# A nanobody against a fungal phosphoglycerate mutase family protein

The target was a phosphoglycerate mutase family protein from Aspergillaceae, possibly a single domain of it: MGWFSDDSDQADAYNQVTQSPHKAELSHELLGAAASYEAMKAYEKHCAANGKPDTHAEAKELISGFAGVFLDRVIETKGLDYIDKKKAWREAQNHVEELVAEDNY

The starting binder was a nanobody (VHH) of 113 residues: QVQLVESGGGLVQPGRSLRLSCAASGYSISYFNMAWYRQAPGKQRELVASITTTGVTDYADSVKGRFTISRDNGKNTVYLQMNSLKPEDTAVYYCNVMYTNYWGQGTQVTVSS

Predicted complex (target, then binder):
Amino acid sequence: MGWFSDDSDQADAYNQVTQSPHKAELSHELLGAAASYEAMKAYEKHCAANGKPDTHAEAKELISGFAGVFLDRVIETKGLDYIDKKKAWREAQNHVEELVAEDNY
Amino acid sequence: QVQLVESGGGLVQPGRSLRLSCAASGYSISYFNMAWYRQAPGKQRELVASITTTGVTDYADSVKGRFTISRDNGKNTVYLQMNSLKPEDTAVYYCNVMYTNYWGQGTQVTVSS
Repeated sequence: MGWFSDDSDQADAYNQVTQSPHKAELSHELLGAAASYEAMKAYEKHCAANGKPDTHAEAKELISGFAGVFLDRVIETKGLDYIDKKKAWREAQNHVEELVAEDNY
Repeated sequence: QVQLVESGGGLVQPGRSLRLSCAASGYSISYFNMAWYRQAPGKQRELVASITTTGVTDYADSVKGRFTISRDNGKNTVYLQMNSLKPEDTAVYYCNVMYTNYWGQGTQVTVSS
């Protein structure tokens, strides 16, 4: 049982963002969806190595941290100076909140 | 459980230096962007410095050139070197895992003659 399928909107967003050229025009919504996908994959790897956290709140915090790392890296490496990090991160949080509420952590 | 413990604060005279440490446990900081924040009495908590997983740093204008953030992933510790301290640097300094609600309890820095 994966968090996002390979044909999910989030997986598609991830592929679009990672394949985009330097200085591409990317929306906050696209970045948020991509970040949520990468964060969930990182979280799955973390849990495989370290076990699941004790609570949904703890899971959300770890996933949020992973999403932030992805966003900072993409914004830096793709030269996305126009992006509001807080807005993109909030978009990622919306996807994460939905999935964790579905008890998939 | 993730825990962050700050140390190194104290009372110092203007112009002196302090080095703050943030020791993390329950996870490896190598996977996260880390930050120092500070909060003076009656003011909102403000970002002081940040460092990414790849070592890229950023600083508040008020401390740029005087403060240096660094990380030692092998010791699971983040540092804040504070040089040329001023009275306006007086605050409680907090370590934070960026984009999370994981915070340390804080360490007091007081700069006074």

The site was mostly helical. Target G65, F66, G68 and V69 formed an uncharged centre, with H46, E58, E61 and L62 toward one end and D72, E76, K85 and W89 toward the other. The nanobody met it mainly through CDR1 and CDR3, while T53 of CDR2 rested on target V69. Numbering is sequential along each chain and follows no antibody scheme.

All structures and changes in binding described here were predicted, not measured. Each design was made from the best one so far, called the parent, and compared with it.

## CDR1 and CDR3 along the helical face

The first design was F32→V + T100→P. Binder F32 had lain against target G65 and F66, and binder T100 against target E61. Predicted binding was much weaker, and the starting sequence remained the parent. No reliable placement on the target emerged. Valine may have been too short to cover the glycine, or proline may have distorted CDR3, but the pair could not be separated.

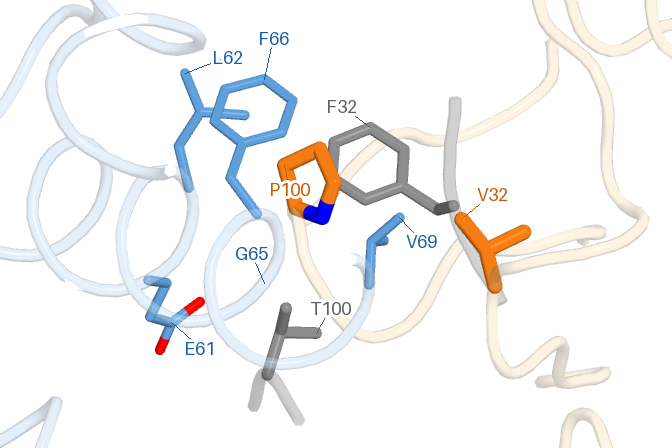
F32→V + T100→P near target E61, L62, G65, F66 and V69, with old side chains gray, new ones orange and target residues blue. Each close-up shows one of several predicted models, with close polar atoms joined by dashes; some don't hold up in repeat predictions, and the text doesn't count them.

Y102→W changed a CDR3 tyrosine that packed against target E61. Predicted affinity rose, and this design became the parent. The tryptophan kept E61 and also reached target L62, while the backbone of binder Q1 gained a hydrogen bond to target E58. The larger ring probably covered more nonpolar surface, both the leucine and the aliphatic stem of the glutamate.

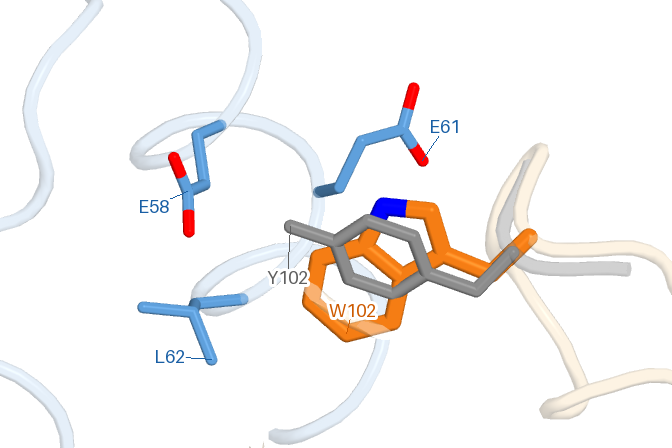
Y102→W beside target E58, E61 and L62.

In CDR1, Y31→E replaced a ring that rested on target F66. The result was a better predicted binder, so E31 was carried forward along with W102. The glutamate only grazed target F66 and V69, and the contacts did not explain the gain. An aromatic ring appeared to be unnecessary here.

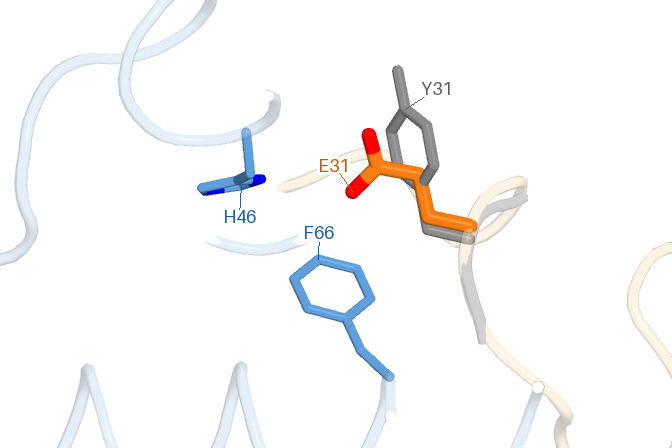
Y31→E with target H46 and F66.

N33→S + T100→D altered both loops. Binder N33 had touched target V69 and hydrogen-bonded to D72, while binder T100 lay against target E61. The predicted effect was strongly negative, and neither mutation was kept. The complex could not be modelled with confidence. Serine may have fallen short of D72, and aspartate would have put a negative charge beside E61; either could have been responsible.

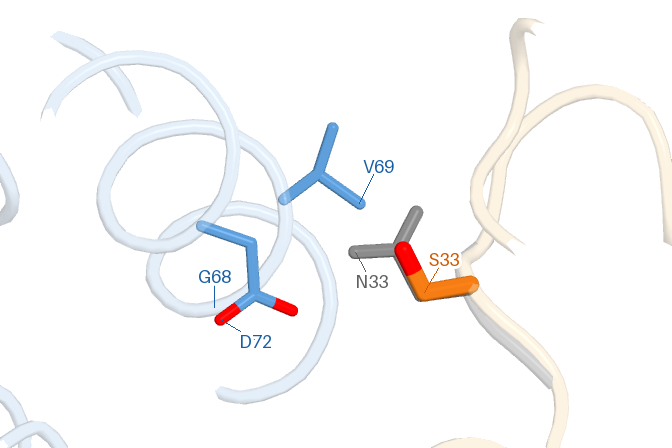
N33→S near target G68, V69 and D72, with the variant laid onto the earlier design's pose.

## The E58 and D72 ends of the site

Y27→N removed a CDR1 ring that packed against target H46, E58 and L62 and hydrogen-bonded to E58. The mutation was predicted to be neutral, and the parent stood. Asparagine made only glancing contact with H46 and L62. For all its contacts, the tyrosine seemed to contribute little that could not be spared.

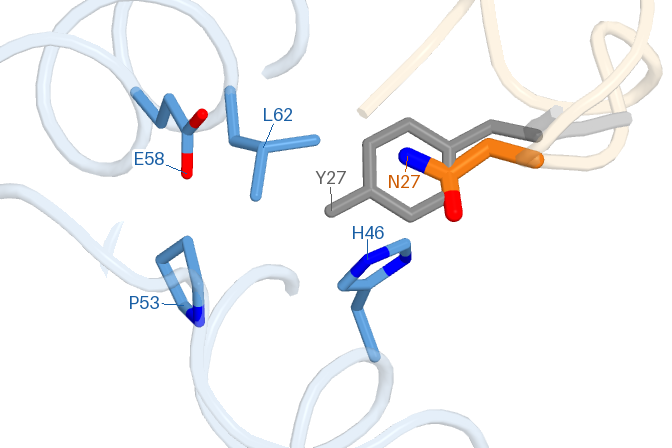
Y27→N among target H46, P53, E58 and L62.

At the opposite end, Y99→S shortened a CDR3 residue that lay against target G68, D72 and W89 and hydrogen-bonded to D72. Predicted affinity fell steeply, so Y99 stayed. The nanobody adopted a different pose, in which S99 made only a backbone hydrogen bond to D72. Glycine leaves a helix surface open to a flat ring, and the tyrosine had probably used that opening to anchor the binder.

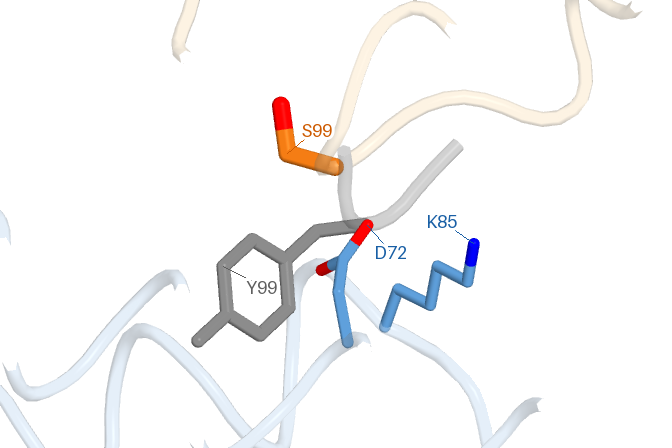
Y99→S near target D72 and K85, with the old binder laid onto the new pose.

W102→V put a small branched side chain in place of the tryptophan covering target E61 and L62. This was a poorer predicted binder and was set aside. Valine made no consistent contact with the target, and binder Q1 and Y27 both lost their hydrogen bonds to target E58, Y27 its packing there too. The order of tryptophan over tyrosine, and over valine, suggested that this position needed reach and a broad surface.

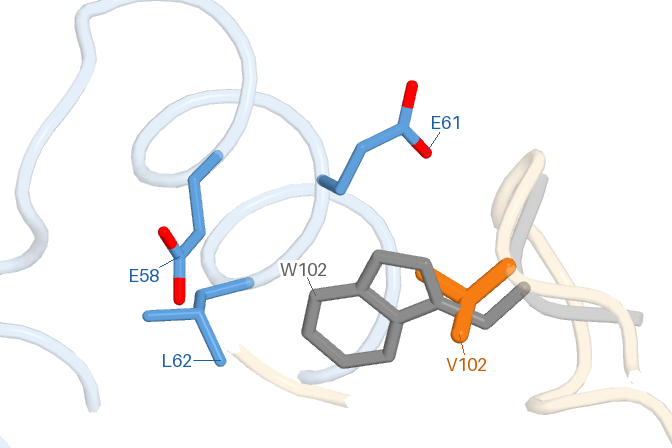
W102→V beside target E58, E61 and L62.

Y27→F + Y99→L changed the binder tyrosines at both ends, the first contacting target H46, E58 and L62, the second G68, D72 and W89. Predicted binding was far weaker, and the parent was retained. No dependable pose was found. Given the earlier single mutations, L99 was the likelier cause, since leucine offers neither a flat ring nor a hydroxyl, though this design could not establish that.

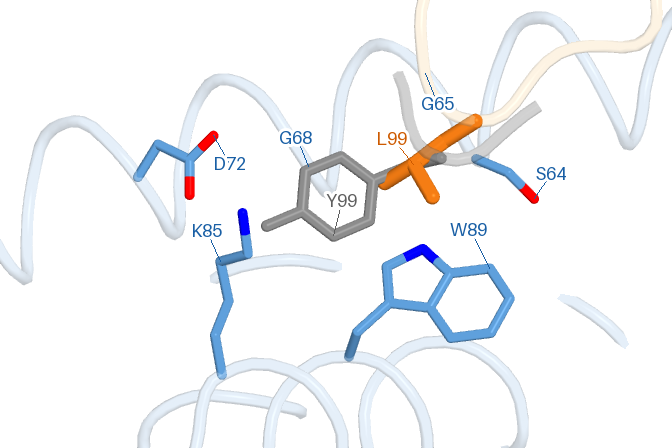
Y99→L among target S64, G65, G68, D72, K85 and W89.

## Around the acidic residues E76, E61 and D72

V56→R lengthened a CDR2 residue that had only brushed target E76. Predicted affinity was essentially unchanged, and V56 stayed. The arginine did pack against E76 and form a salt bridge with it. At an exposed edge, such a pair may only repay the cost of shedding water and ordering a flexible side chain.

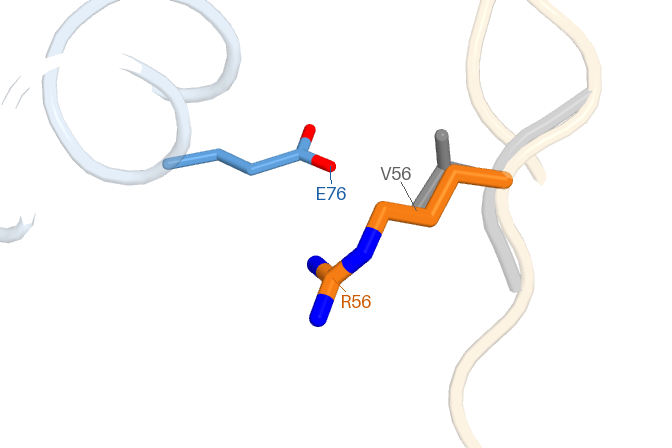
V56→R next to target E76.

N101→T changed a CDR3 residue that held target E61 through a backbone hydrogen bond. The predicted effect was neutral, so the mutation was not adopted. Threonine preserved that bond and added packing and further hydrogen bonding to E61. The main chain, common to both residues, probably supplied what mattered here.

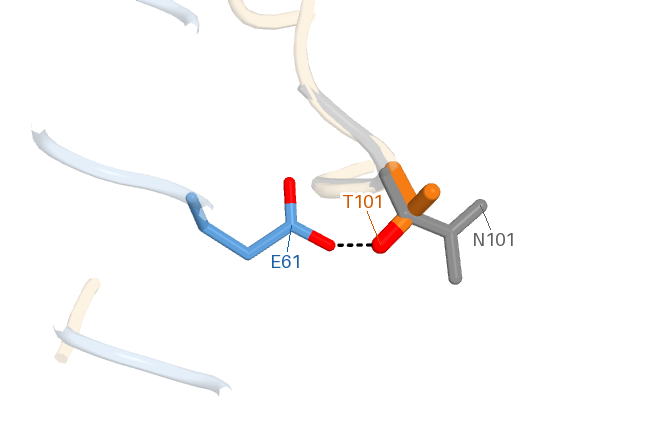
N101→T next to target E61.

Next door, T100→L enlarged the binder threonine that packed against target E61. It was predicted to be highly deleterious and was dropped. Leucine reached target L62 and G65 as well as E61, binder Y27 shifted its packing from target E58 to N50, and binder W102 gained a hydrogen bond to E61. However, binder F32 lost contact with G65, and the N101 backbone bond to E61 disappeared. The extra bulk seemed to gain its contacts by displacing its neighbours.

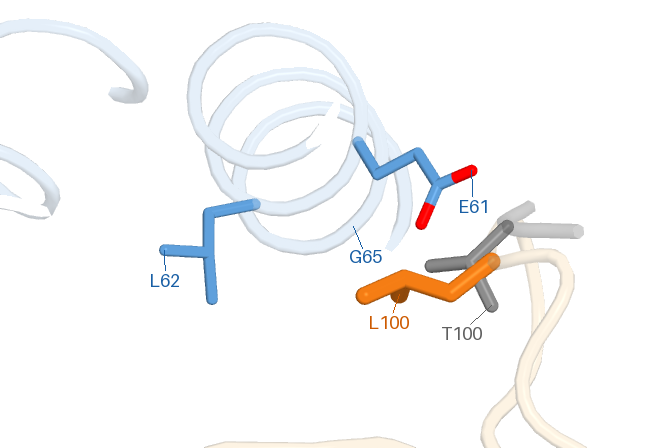
T100→L against target E61, L62 and G65.

N33→R introduced a positive charge where binder asparagine had touched target V69 and hydrogen-bonded to D72. Predicted binding was weaker, and N33 was retained. Arginine packed against D72 and formed a salt bridge, but it gave up V69 and came close to the like charge of target K85. Binder Q1 also lost its packing on target E58. Repulsion and the poorer fit probably outweighed the new ion pair.

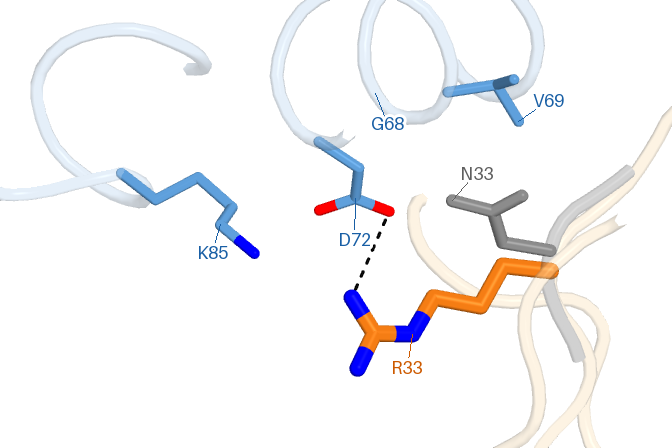
N33→R among target G68, V69, D72 and K85.

N33→Q + Y99→D changed both binder residues that hydrogen-bonded to target D72, removing side chains that also covered V69, G68 and W89. Predicted affinity dropped sharply, leaving the parent in place. The model gave no trustworthy arrangement of the two proteins. Losing the ring and placing an acid near D72 could have been enough, so little could be concluded about glutamine at 33.

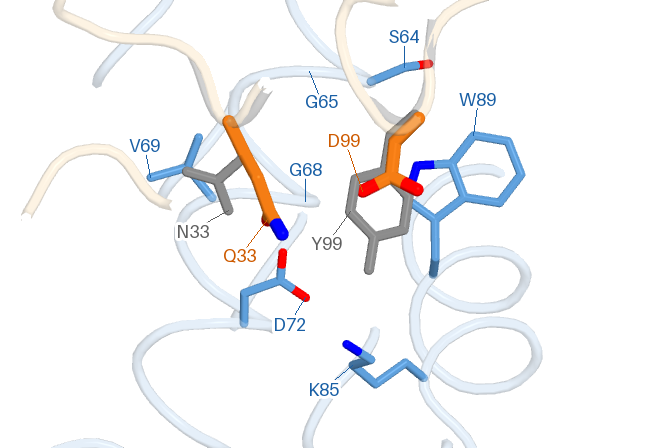
N33→Q + Y99→D near target S64, G65, G68, V69, D72, K85 and W89, with the variant laid onto the earlier design's pose.

## The surface around G65 and G68, and its flanks

E31→Y + F32→W restored the original tyrosine at 31 and enlarged its neighbour. Binder E31 had skimmed target F66 and V69, and F32 had covered G65 and F66. The predicted effect was negative, and the pair was discarded. Y31 made only faint contact with V69, while W32 extended to target L62 as well as G65 and F66. Because tyrosine at 31 had already fared worse than glutamate, the loss could not be assigned to tryptophan.

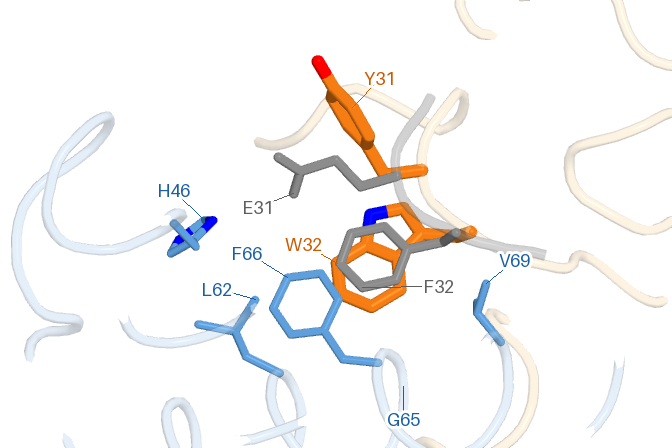
E31→Y + F32→W with target H46, L62, G65, F66 and V69.

Y99→K exchanged the binder ring lying over target G68, D72 and W89 for a flexible cation. This was a much poorer predicted binder, and the parent held. No convincing pose remained. Lysine might in principle have paired with D72, but it lacked the flat surface and may have been repelled by target K85.

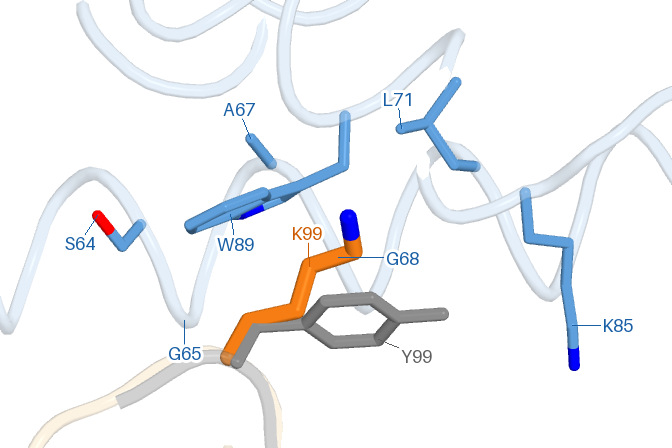
Y99→K near target S64, G65, A67, G68, L71, K85 and W89, with the variant laid onto the earlier design's pose.

F32→N placed a small polar residue where binder phenylalanine had covered target G65 and F66. The mutation was predicted to be severely deleterious and was not kept. The nanobody could no longer be placed reliably. With only this position changed, the result suggested that the patch needed a substantial nonpolar partner.

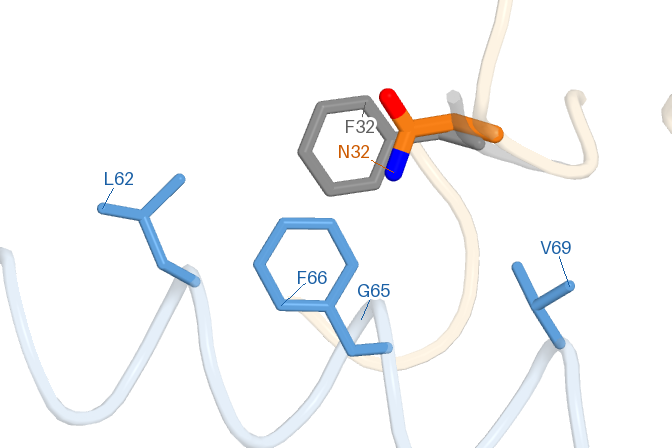
F32→N near target L62, G65, F66 and V69, with the variant laid onto the earlier design's pose.

Y99→V put a compact hydrophobic residue in place of the binder tyrosine contacting target G68, D72 and W89. Predicted binding was far weaker, and Y99 again stayed. The pose was too uncertain to interpret. Hydrophobicity alone apparently did not suffice, presumably because valine could neither span G68 and W89 nor hydrogen-bond through its side chain to D72.

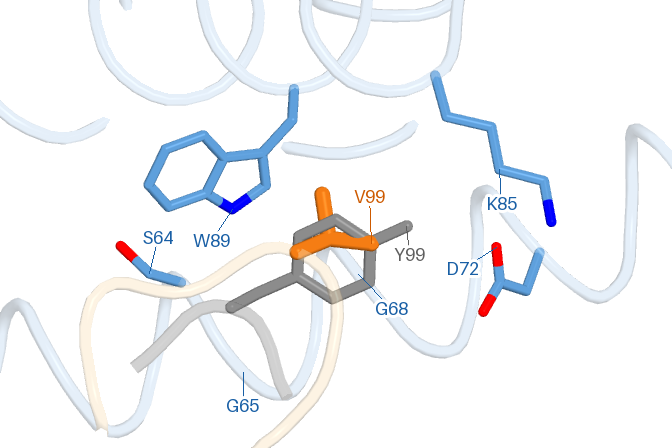
Y99→V among target S64, G65, G68, D72, K85 and W89.

E31→P + F32→M replaced the binder glutamate that grazed target F66 and V69 and the phenylalanine on G65 and F66. Predicted affinity rose, and this design became the parent. Proline packed against F66, while methionine kept G65 and F66 and added target L62. A flexible nonpolar chain may have followed this surface well, and proline may have steadied the loop, but neither was tested alone. Reaching L62 was no guarantee, since W32 had done so too.

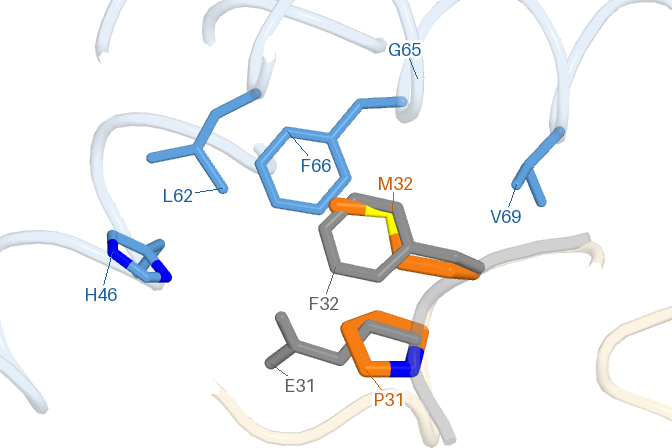
E31→P + F32→M with target H46, L62, G65, F66 and V69.

Y27→F + N33→Y changed both flanks of CDR1. Binder Y27 had contacted target H46, E58 and L62, and N33 had met V69 and D72, with hydrogen bonds to E58 and D72 respectively. The predicted effect was strongly negative, and the parent was retained. F27 barely reached H46 and L62, while Y33 packed against V69 and D72 without the hydrogen bond. Binder T53 lost V69, and binder V2 gained contact with target E58. Since position 27 had tolerated asparagine, crowding by Y33 was the more plausible cause, although F27 was never tested alone.

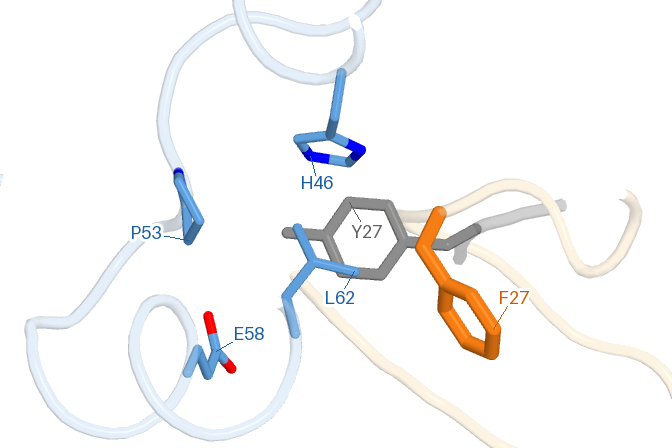
Y27→F among target H46, P53, E58 and L62.

## What this surface asks of a binder

The best design carried Y31→P + F32→M + Y102→W relative to the start. It was a far better predicted binder, with a confidently modelled interface: QVQLVESGGGLVQPGRSLRLSCAASGYSISPMNMAWYRQAPGKQRELVASITTTGVTDYADSVKGRFTISRDNGKNTVYLQMNSLKPEDTAVYYCNVMYTNWWGQGTQVTVSS

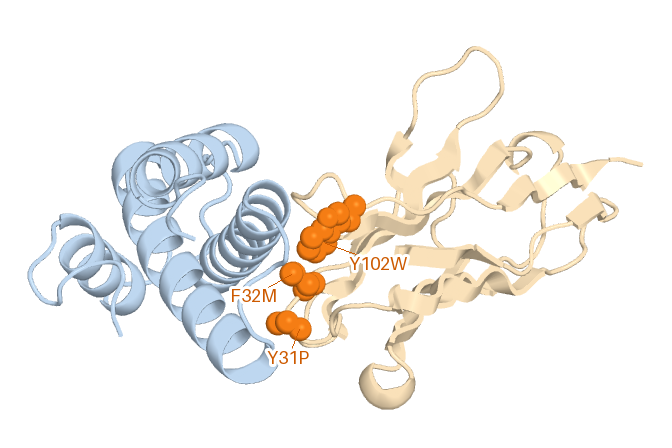
The whole final complex, with the target pale blue, the binder pale orange and side chains that differ from the start as orange spheres.

The predictions favored keeping binder Y99, with its ring over target G68 and W89, a hydrogen bond to D72 and, in the final model, a backbone bond to S64. Every replacement tried was costly, although no other aromatic was among them. They also favored a sizeable nonpolar residue at binder 32 to cover target G65 and F66, best as methionine paired with P31, and tryptophan at 102 against target E58, E61 and L62.

Between these positions, the models preferred compact polar residues: binder N33 against target V69 and D72, and T100 beside E61, with the backbone of residue 101 free to hydrogen-bond to that glutamate. Binder positions 27, 56 and 101 each accepted a different side chain without predicted gain or loss.

The changes to avoid, by these predictions, were removing the ring at 99, shrinking 32 or 102, adding bulk at 33 or 100, and bringing a positive charge close to target K85. Although the site was rich in acidic residues, neither new salt bridge improved predicted binding, and well-fitted nonpolar and aromatic surface appeared to matter more.